How does a protein grip a surface where charged and polar helix side chains sit beside greasy loop residues and exposed backbone? Polar groups that give up water need new partners, while nonpolar ones need a close fit. That is the problem at this site on a bacterial anti-sigma factor antagonist, and the binder is a nanobody. All structures and binding outcomes here come from computation, not measurement.

Target: MELITEKQSEVVVFKLKGRLDALTAPEFEQKCLKWLETGESRFAVDLGELEYISSAGIRSILLIAKRLKAQDGGLAFSRISGMVEKVFNIAGIYSLFPMCASLDEAAAQLKP

Starting nanobody: EVQLVESGGGLVQAGGSLRLSCVASGIEKFKQHTAWYRQPPGNERDWVATISLIRETYADSVKGRFTVSRDNAKNTLYLQMNSLEPEDTATYYCWDRPRHIWGQGTLVTVSS

This is the structural model for those sequences.
């Protein structure tokens, strides 16, 4: 899994490429927790190049979402499609998050 | 077959106003999350505004000048554009999250 992350104004942006599964979810979690430790609580995650997500990946997303909510923040996604979108729907979590067509839109949904 | 149809574009002088409309053909209604995007000539498509169940959000470049709204009875999304500038020249598109579809676009040209 390739993971690019950067601070953009009041939001941290994550770009995921490849797979979010049991082998790669720990890296995603560690990056998210590191940003949480610095006081960041608003994450926008672009899924446009994510090819696959497993149940382990879903659990990692839910863990991070809970942590962000505890800090009065949140998690939003951009460019969900294909198999990843189907997995979000089957897991019953698609409606829990802002789903946007761009990272700029997703970041804006997270601002207070 | 479901289509989104934008209308209301045209030529307007700087400082002028236009109201764009987006109507969904078919039986499905706009629901939770719909947005306006624009594509300036020769550039990528940029986010303009989003309306959700709980709030309206805007790109910084249009905040205070543009207002997004929805008429559920007419199944129509609106973009009221005031104080138009030449930089607002673009093809404007609506986007419907539940259906992952774009409209055909309506051209707005702002002359100085």
């Amino acid at each position: 899994m390739e993971l690019i992350t950067e601070k953009q104004s009041e939001v941290v942006v994550f770009k995921l490429k490849g797979r979010l599964d049991a082998l790669t979810a720990p890296e995603f979690e560690q990056k998210c927790l590191k940003w949480l430790e610095t006081g960041e609580s608003r994450f926008a995650v672009d899924l446009g190049e994510l090819e696959y997500i497993s149940s382990a990946g879903i659990r990692s997303i839910l863990l991070i979402a809970k942590r962000l909510k505890a800090q009065d923040g949140g998690l939003a996604f951009s460019r969900i499609s294909g198999m990843v979108e189907k997995v979000f729907n089957i897991a019953g979590i698609y409606s829990l998050f802002p789903m946007c067509a761009s990272l700029d839109e997703a970041a804006a949904q997270l601002k207070p | 077959e479901v289509q989104l149809v934008e209308s209301g574009g045209g030529l307007v002088q700087a400082g002028g106003s236009l109201r764009l409309s987006c109507v969904a053909s078919g039986i499905e209604k706009f629901k939770q999350h719909t947005a306006w995007y624009r594509q300036p000539p020769g550039n990528e498509r940029d986010w303009v505004a989003t309306i959700s169940l709980i709030r309206e959000t805007y790109a910084d470049s249009v905040k205070g000048r543009f207002t997004v709204s929805r008429d559920n009875a007419k199944n129509t999304l609106y973009l009221q554009m005031n104080s138009l500038e030449p930089e607002d020249t673009a093809t404007y598109y609506c986007w419907d999250r539940p259906r992952h579809i774009w409209g055909q676009g309506t051209l707005v040209t702002v002359s100085s």

Numbering is sequential along each chain, without an antibody scheme. Mutations are always in the binder, and each design is made from and compared with the incumbent, the best so far.

Binder R55 hydrogen-bonds to the backbone of target A108, Q109 and K111, while binder W95 rests against target C100 and A101. Should R to E at position 55, with W to F at 95, be considered a gain of binding? No, predicted binding falls sharply, and no reliable pose emerges. Glutamate cannot donate those hydrogen bonds and phenylalanine covers less surface, so either could be responsible.

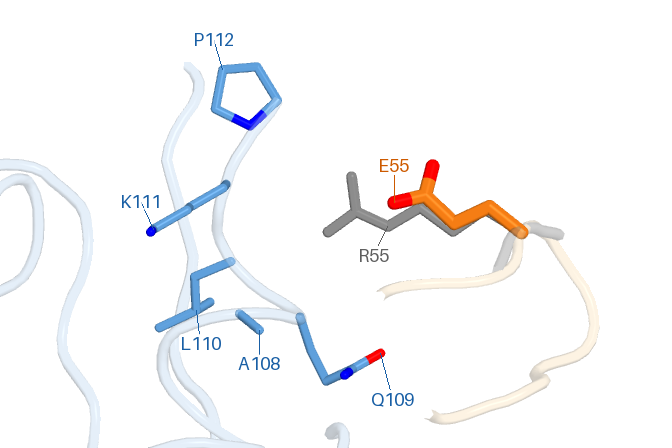
R to E at 55, overlaid on the incumbent's pose near target A108 to P112, with the old side chain gray, the new orange and the target blue. Here and below, any dashes link polar atoms that lie close in one sampled model; only those that persist from model to model count as bonds in the text.

Binder T50 hydrogen-bonds to target E105, and binder T57 to target Q109. Do T to K at position 50 and T to V at 57 make a weaker binder? Yes, much weaker in the prediction, with no dependable placement. Lysine may be too long here, and valine lacks the hydroxyl.

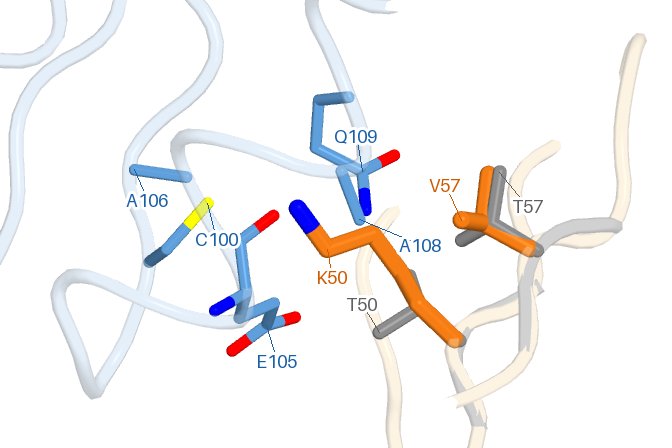
T to K at 50 and T to V at 57, overlaid on the incumbent's pose near target E105 and Q109.

Binder R55 holds target backbone, and binder R97 lies against target M99. Does the nanobody bind better with R to Q at position 55 and R to L at 97? No, it is predicted to bind far worse, and its pose is uncertain. Two positive charges vanish together, so neither loss can be singled out.

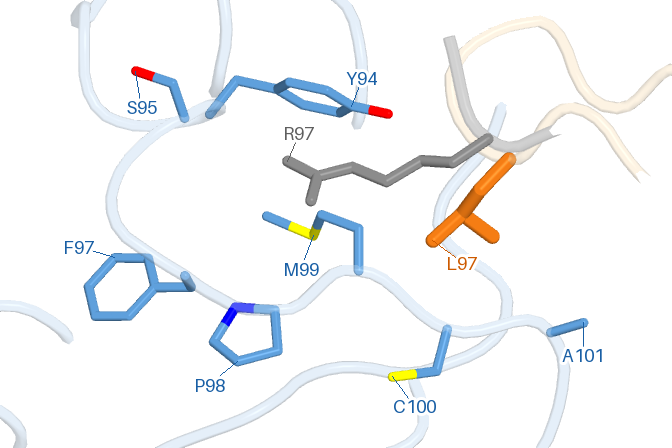
R to L at 97, near target Y94 and M99.

Would T to N at position 57 alone, replacing the hydrogen-bond partner of target Q109, compromise the hold? Yes, the predicted hold suffers badly, leaving no trustworthy pose. Asparagine is also polar, so threonine's compact shape probably matters.

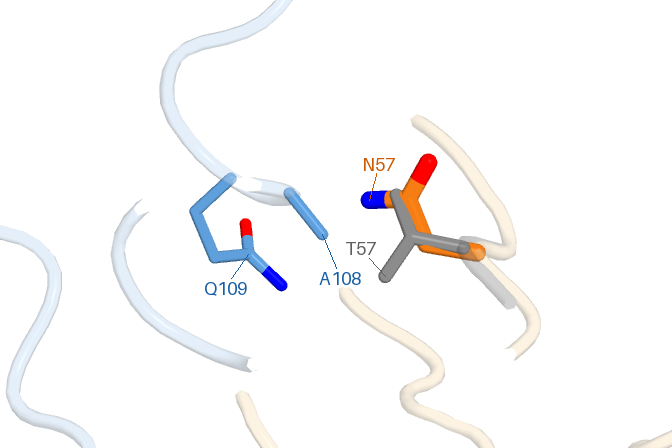
T to N at 57, beside target A108 and Q109.

Binder H33, in CDR1, hydrogen-bonds to target E105 and touches Q109; binder R97, in CDR3, meets target M99. Should H to M at position 33, with R to G at 97, count as a gain? Yes, it gains predicted binding and becomes the incumbent. M33 packs against target P98 and Q109, while G97 only grazes target Y94 and M99. Better nonpolar packing or relief of crowding could explain this, but the credit cannot be divided.

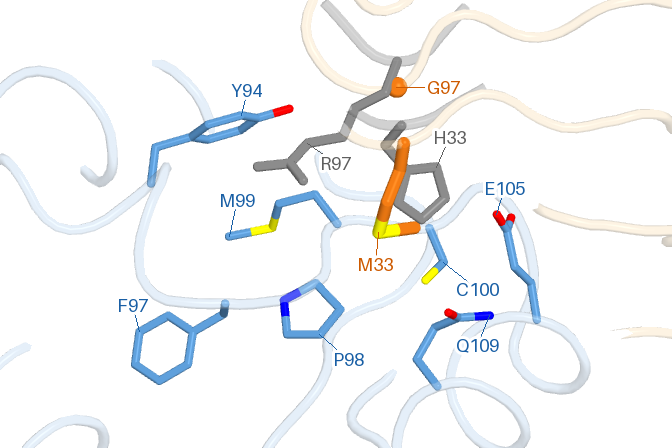
H to M at 33 and R to G at 97, near target P98, M99 and Q109.

Binder M33 now touches target P98 and Q109, and the binder's own P98 brushes target Y94. Do M to Y at position 33 and P to H at 98 weaken binding? Yes, the prediction is far weaker, with no settled pose. Either new ring might fit poorly.

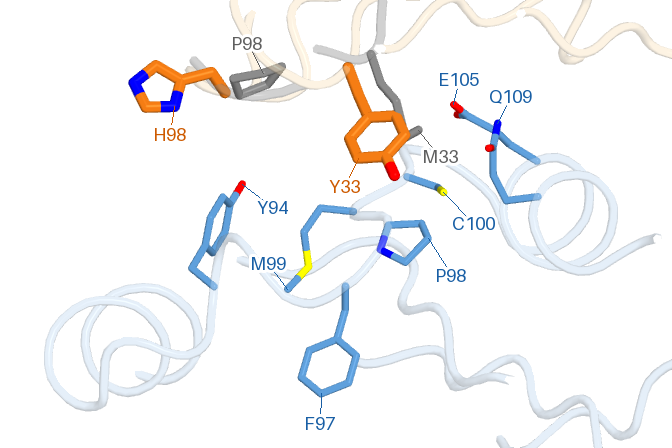
M to Y at 33 and P to H at 98, near target Y94, P98 and Q109.

Binder G97 scarcely reaches target Y94 and M99. Is binding better with G to S at position 97? Yes, it is predicted to be better, and this design becomes the incumbent. S97 hydrogen-bonds through its backbone to target Y94, and also bonds to the backbone of target M99. Serine probably adds a polar anchor with little bulk.

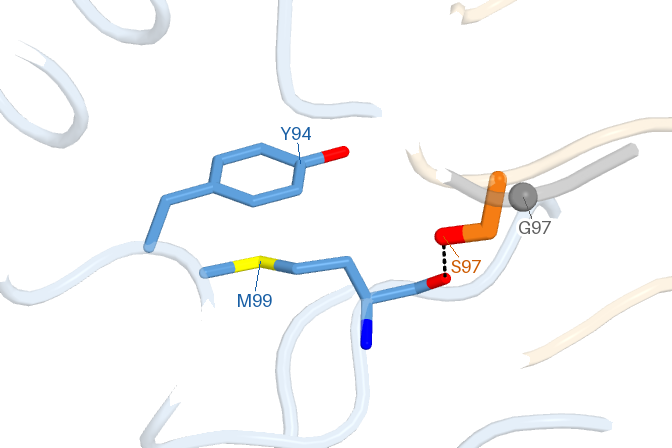
G to S at 97, beside target Y94 and M99.

Binder T34 has no lasting target contact, while T57 touches target A108 and hydrogen-bonds to Q109. Would T to M at position 34 and T to F at 57 compromise the hold? Yes, severely in the model. M34 stays out of contact, and F57 touches both target residues without the hydrogen bond. The bulky ring is the likelier culprit, though it is not isolated.

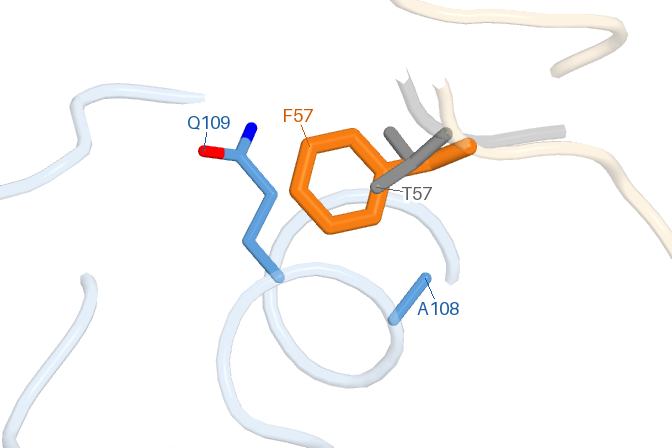
T to F at 57, beside target A108 and Q109.

Should T to H at position 57, facing that same pair, be considered a gain? No, it loses a great deal of predicted binding. Yet H57 hydrogen-bonds to target Q109 and the A108 backbone, which binder R55 releases. The contacts do not explain so large a loss, though size may again matter.

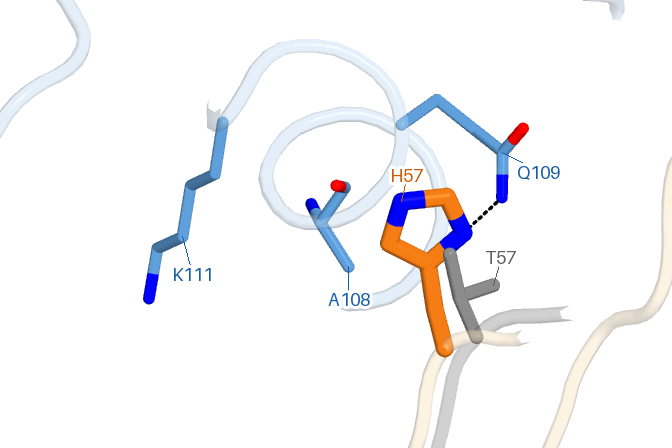
T to H at 57, near target A108, Q109 and K111.

Does M to L at position 33, against target P98 and Q109, make a weaker binder? Not weaker, just about equivalent in the prediction, so the incumbent stays. L33 keeps the contact with target P98 but loses Q109, suggesting that the nonpolar contact matters more.

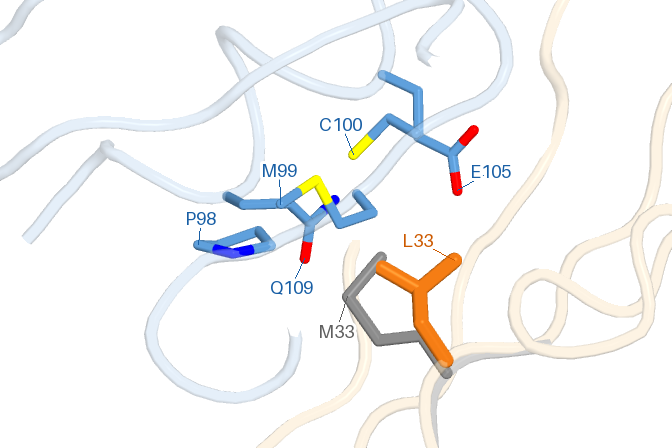
M to L at 33, near target P98 and Q109.

Binder A35 makes only faint contact with target E105. Does the nanobody bind better with A to V at position 35? No, far worse by prediction, and no convincing pose appears. There may be no room for two more methyl groups.

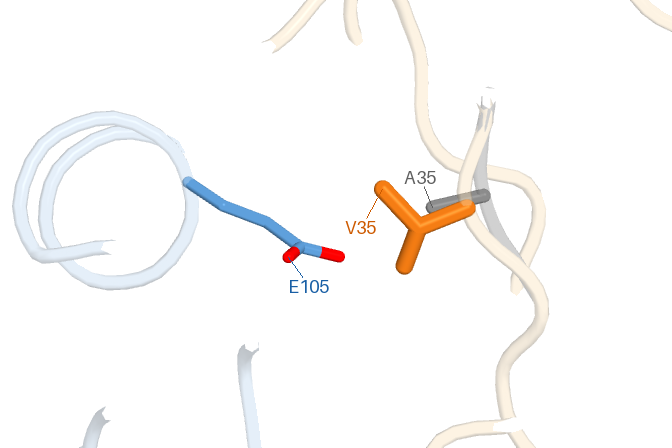
A to V at 35, overlaid on the incumbent's pose beside target E105.

Binder T50 hydrogen-bonds to target E105; binder H100 bonds to the target's I80 backbone and touches S81 and E85. Would T to P at position 50 and H to Y at 100 compromise the hold? Yes, the modelled hold deteriorates greatly, and placement is unreliable. Proline removes a hydroxyl and may distort the strand, while tyrosine may crowd its neighbours.

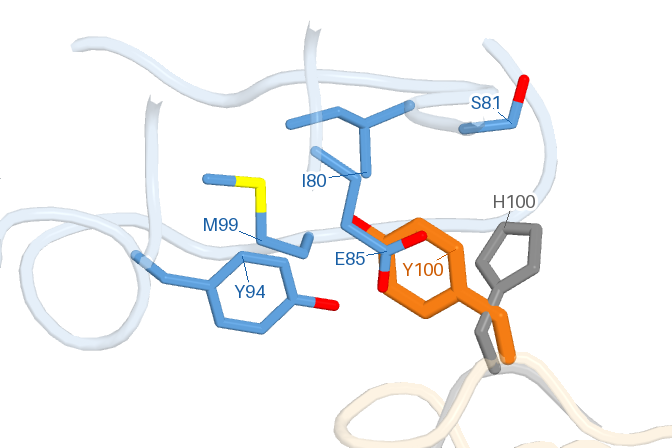
H to Y at 100, overlaid on the incumbent's pose near target I80, S81 and E85.

Binder P98 just brushes target Y94. Should P to L at position 98 count as a gain? No, predicted binding is essentially neutral, and the incumbent remains. Leucine makes equally marginal contact, so it probably adds little.

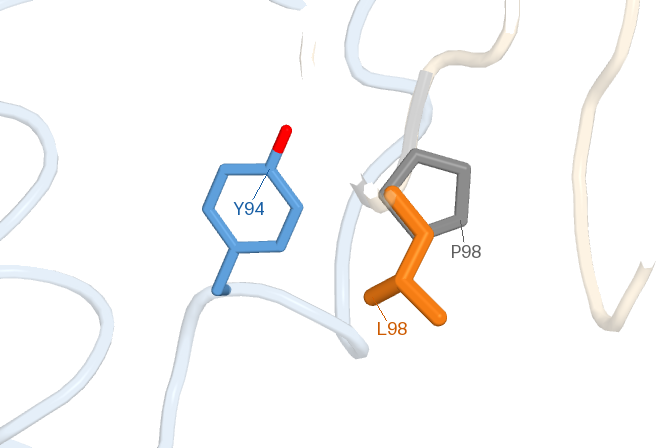
P to L at 98, beside target Y94.

In the incumbent, R55 hydrogen-bonds to the backbone of target A108 and K111. Does R to K at position 55 weaken binding? Not weaker, only comparable in the model, and arginine stays. K55 bonds to the backbone of target Q109 and K111. Either positive donor plausibly suits the carbonyls exposed where this helix ends.

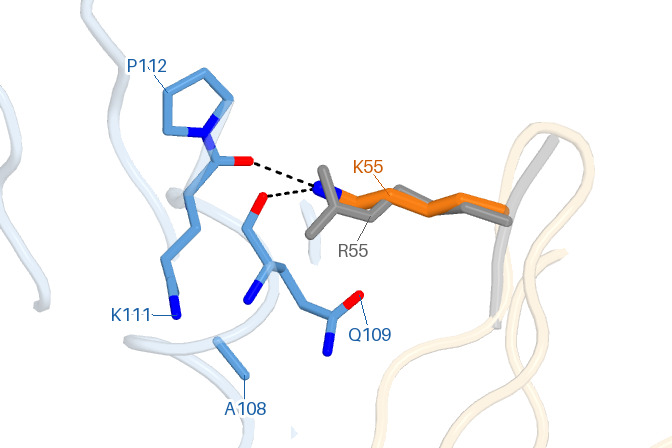
R to K at 55, near target A108, Q109 and K111.

Binder E56 has no stable target contact, while H100 meets target I80, S81 and E85. Is binding better with E to I at position 56 and H to N at 100? Yes, better as predicted, making this the incumbent. I56 stays out of contact, N100 keeps only the bond to the target's I80 backbone, and binder M33 gains target M99 and C100. The interface may settle more snugly, but neither mutation can claim the credit alone.

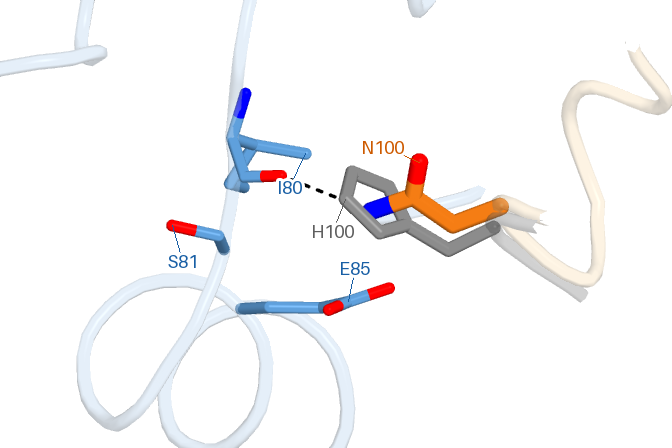
H to N at 100, near target I80, S81 and E85.

Binder K29 makes no regular target contact, and T57 still meets target A108 and Q109. Would K to V at position 29 and T to H at 57 compromise the hold? Yes, heavily, the model suggests. V29 remains out of contact. H57 bonds to the target's A108 backbone, but binder positions 55 and 57 both lose hydrogen bonds to target Q109. Histidine's earlier result makes it the likely cause.

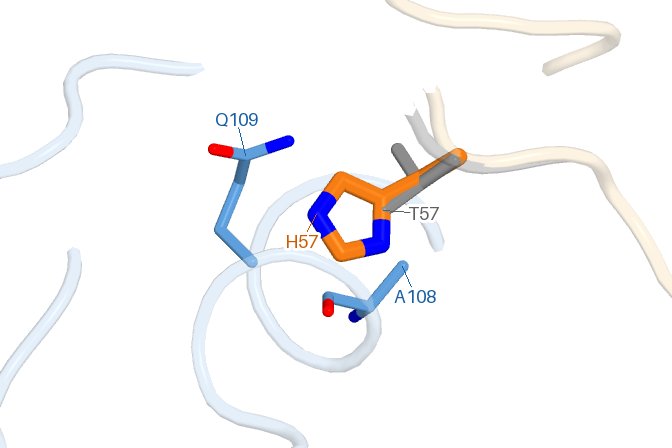
T to H at 57, beside target A108 and Q109.

Binder Q32 also lacks a steady partner. Should Q to N at position 32, with T to H at 57 beside target A108 and Q109, be considered a gain? No, predicted binding drops steeply. N32 finds no partner, and the same hydrogen bonds to target Q109 disappear, again implicating histidine.

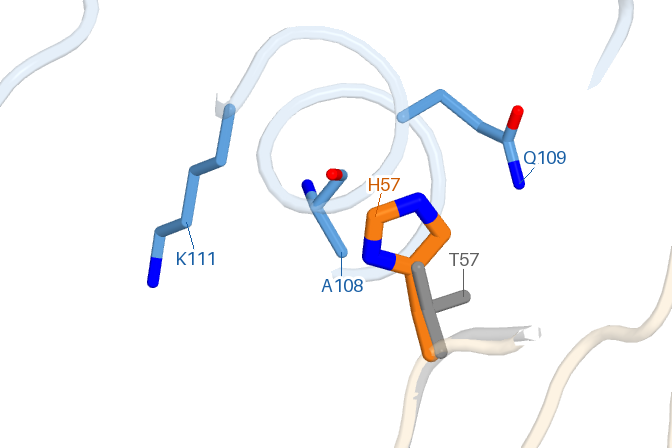
T to H at 57, near target A108, Q109 and K111.

Binder F30, in CDR1, has no persistent target contact. Does F to G at position 30 make a weaker binder? Yes, weaker in the prediction. G30 has no partner either, but binder M33 loses target C100. Phenylalanine may support the loop that presents M33.

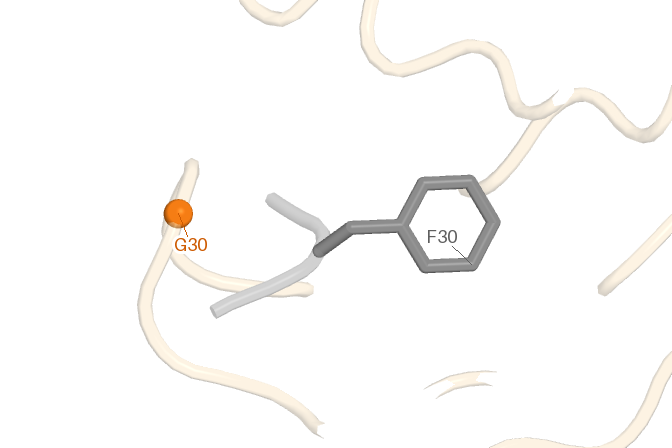
F to G at 30, with the old binder overlaid on the new pose and no target residue close enough to draw.

The best design overall carries H to M at position 33, E to I at 56, R to S at 97 and H to N at 100. It is predicted to bind far better than the start, with a confidently modelled interface.

Final nanobody: EVQLVESGGGLVQAGGSLRLSCVASGIEKFKQMTAWYRQPPGNERDWVATISLIRITYADSVKGRFTVSRDNAKNTLYLQMNSLEPEDTATYYCWDSPRNIWGQGTLVTVSS

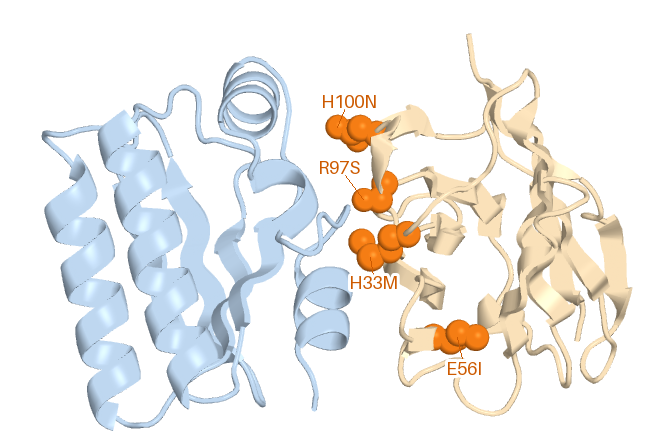
The final complex, with the target pale blue, the binder pale orange and side chains that differ from the start as orange spheres.

What does this target want? Along its helix, the predictions favor small hydroxyl side chains at binder positions 50 and 57, serving target E105 and Q109, and arginine or lysine at 55 for the exposed backbone. At the target's P98 to C100 loop, they favor methionine or leucine at binder position 33 and serine at 97. Asparagine at binder position 100 supplies a hydrogen bond to the target's I80 backbone.

Binder Y37, W47, W95 and W102 provide aromatic packing along target M99 to A108, with Y37 also bonding to target S102 and E105, although none is tested alone. The predictions argue against replacing binder T57, especially with something larger, enlarging A35, or stripping F30 of its side chain.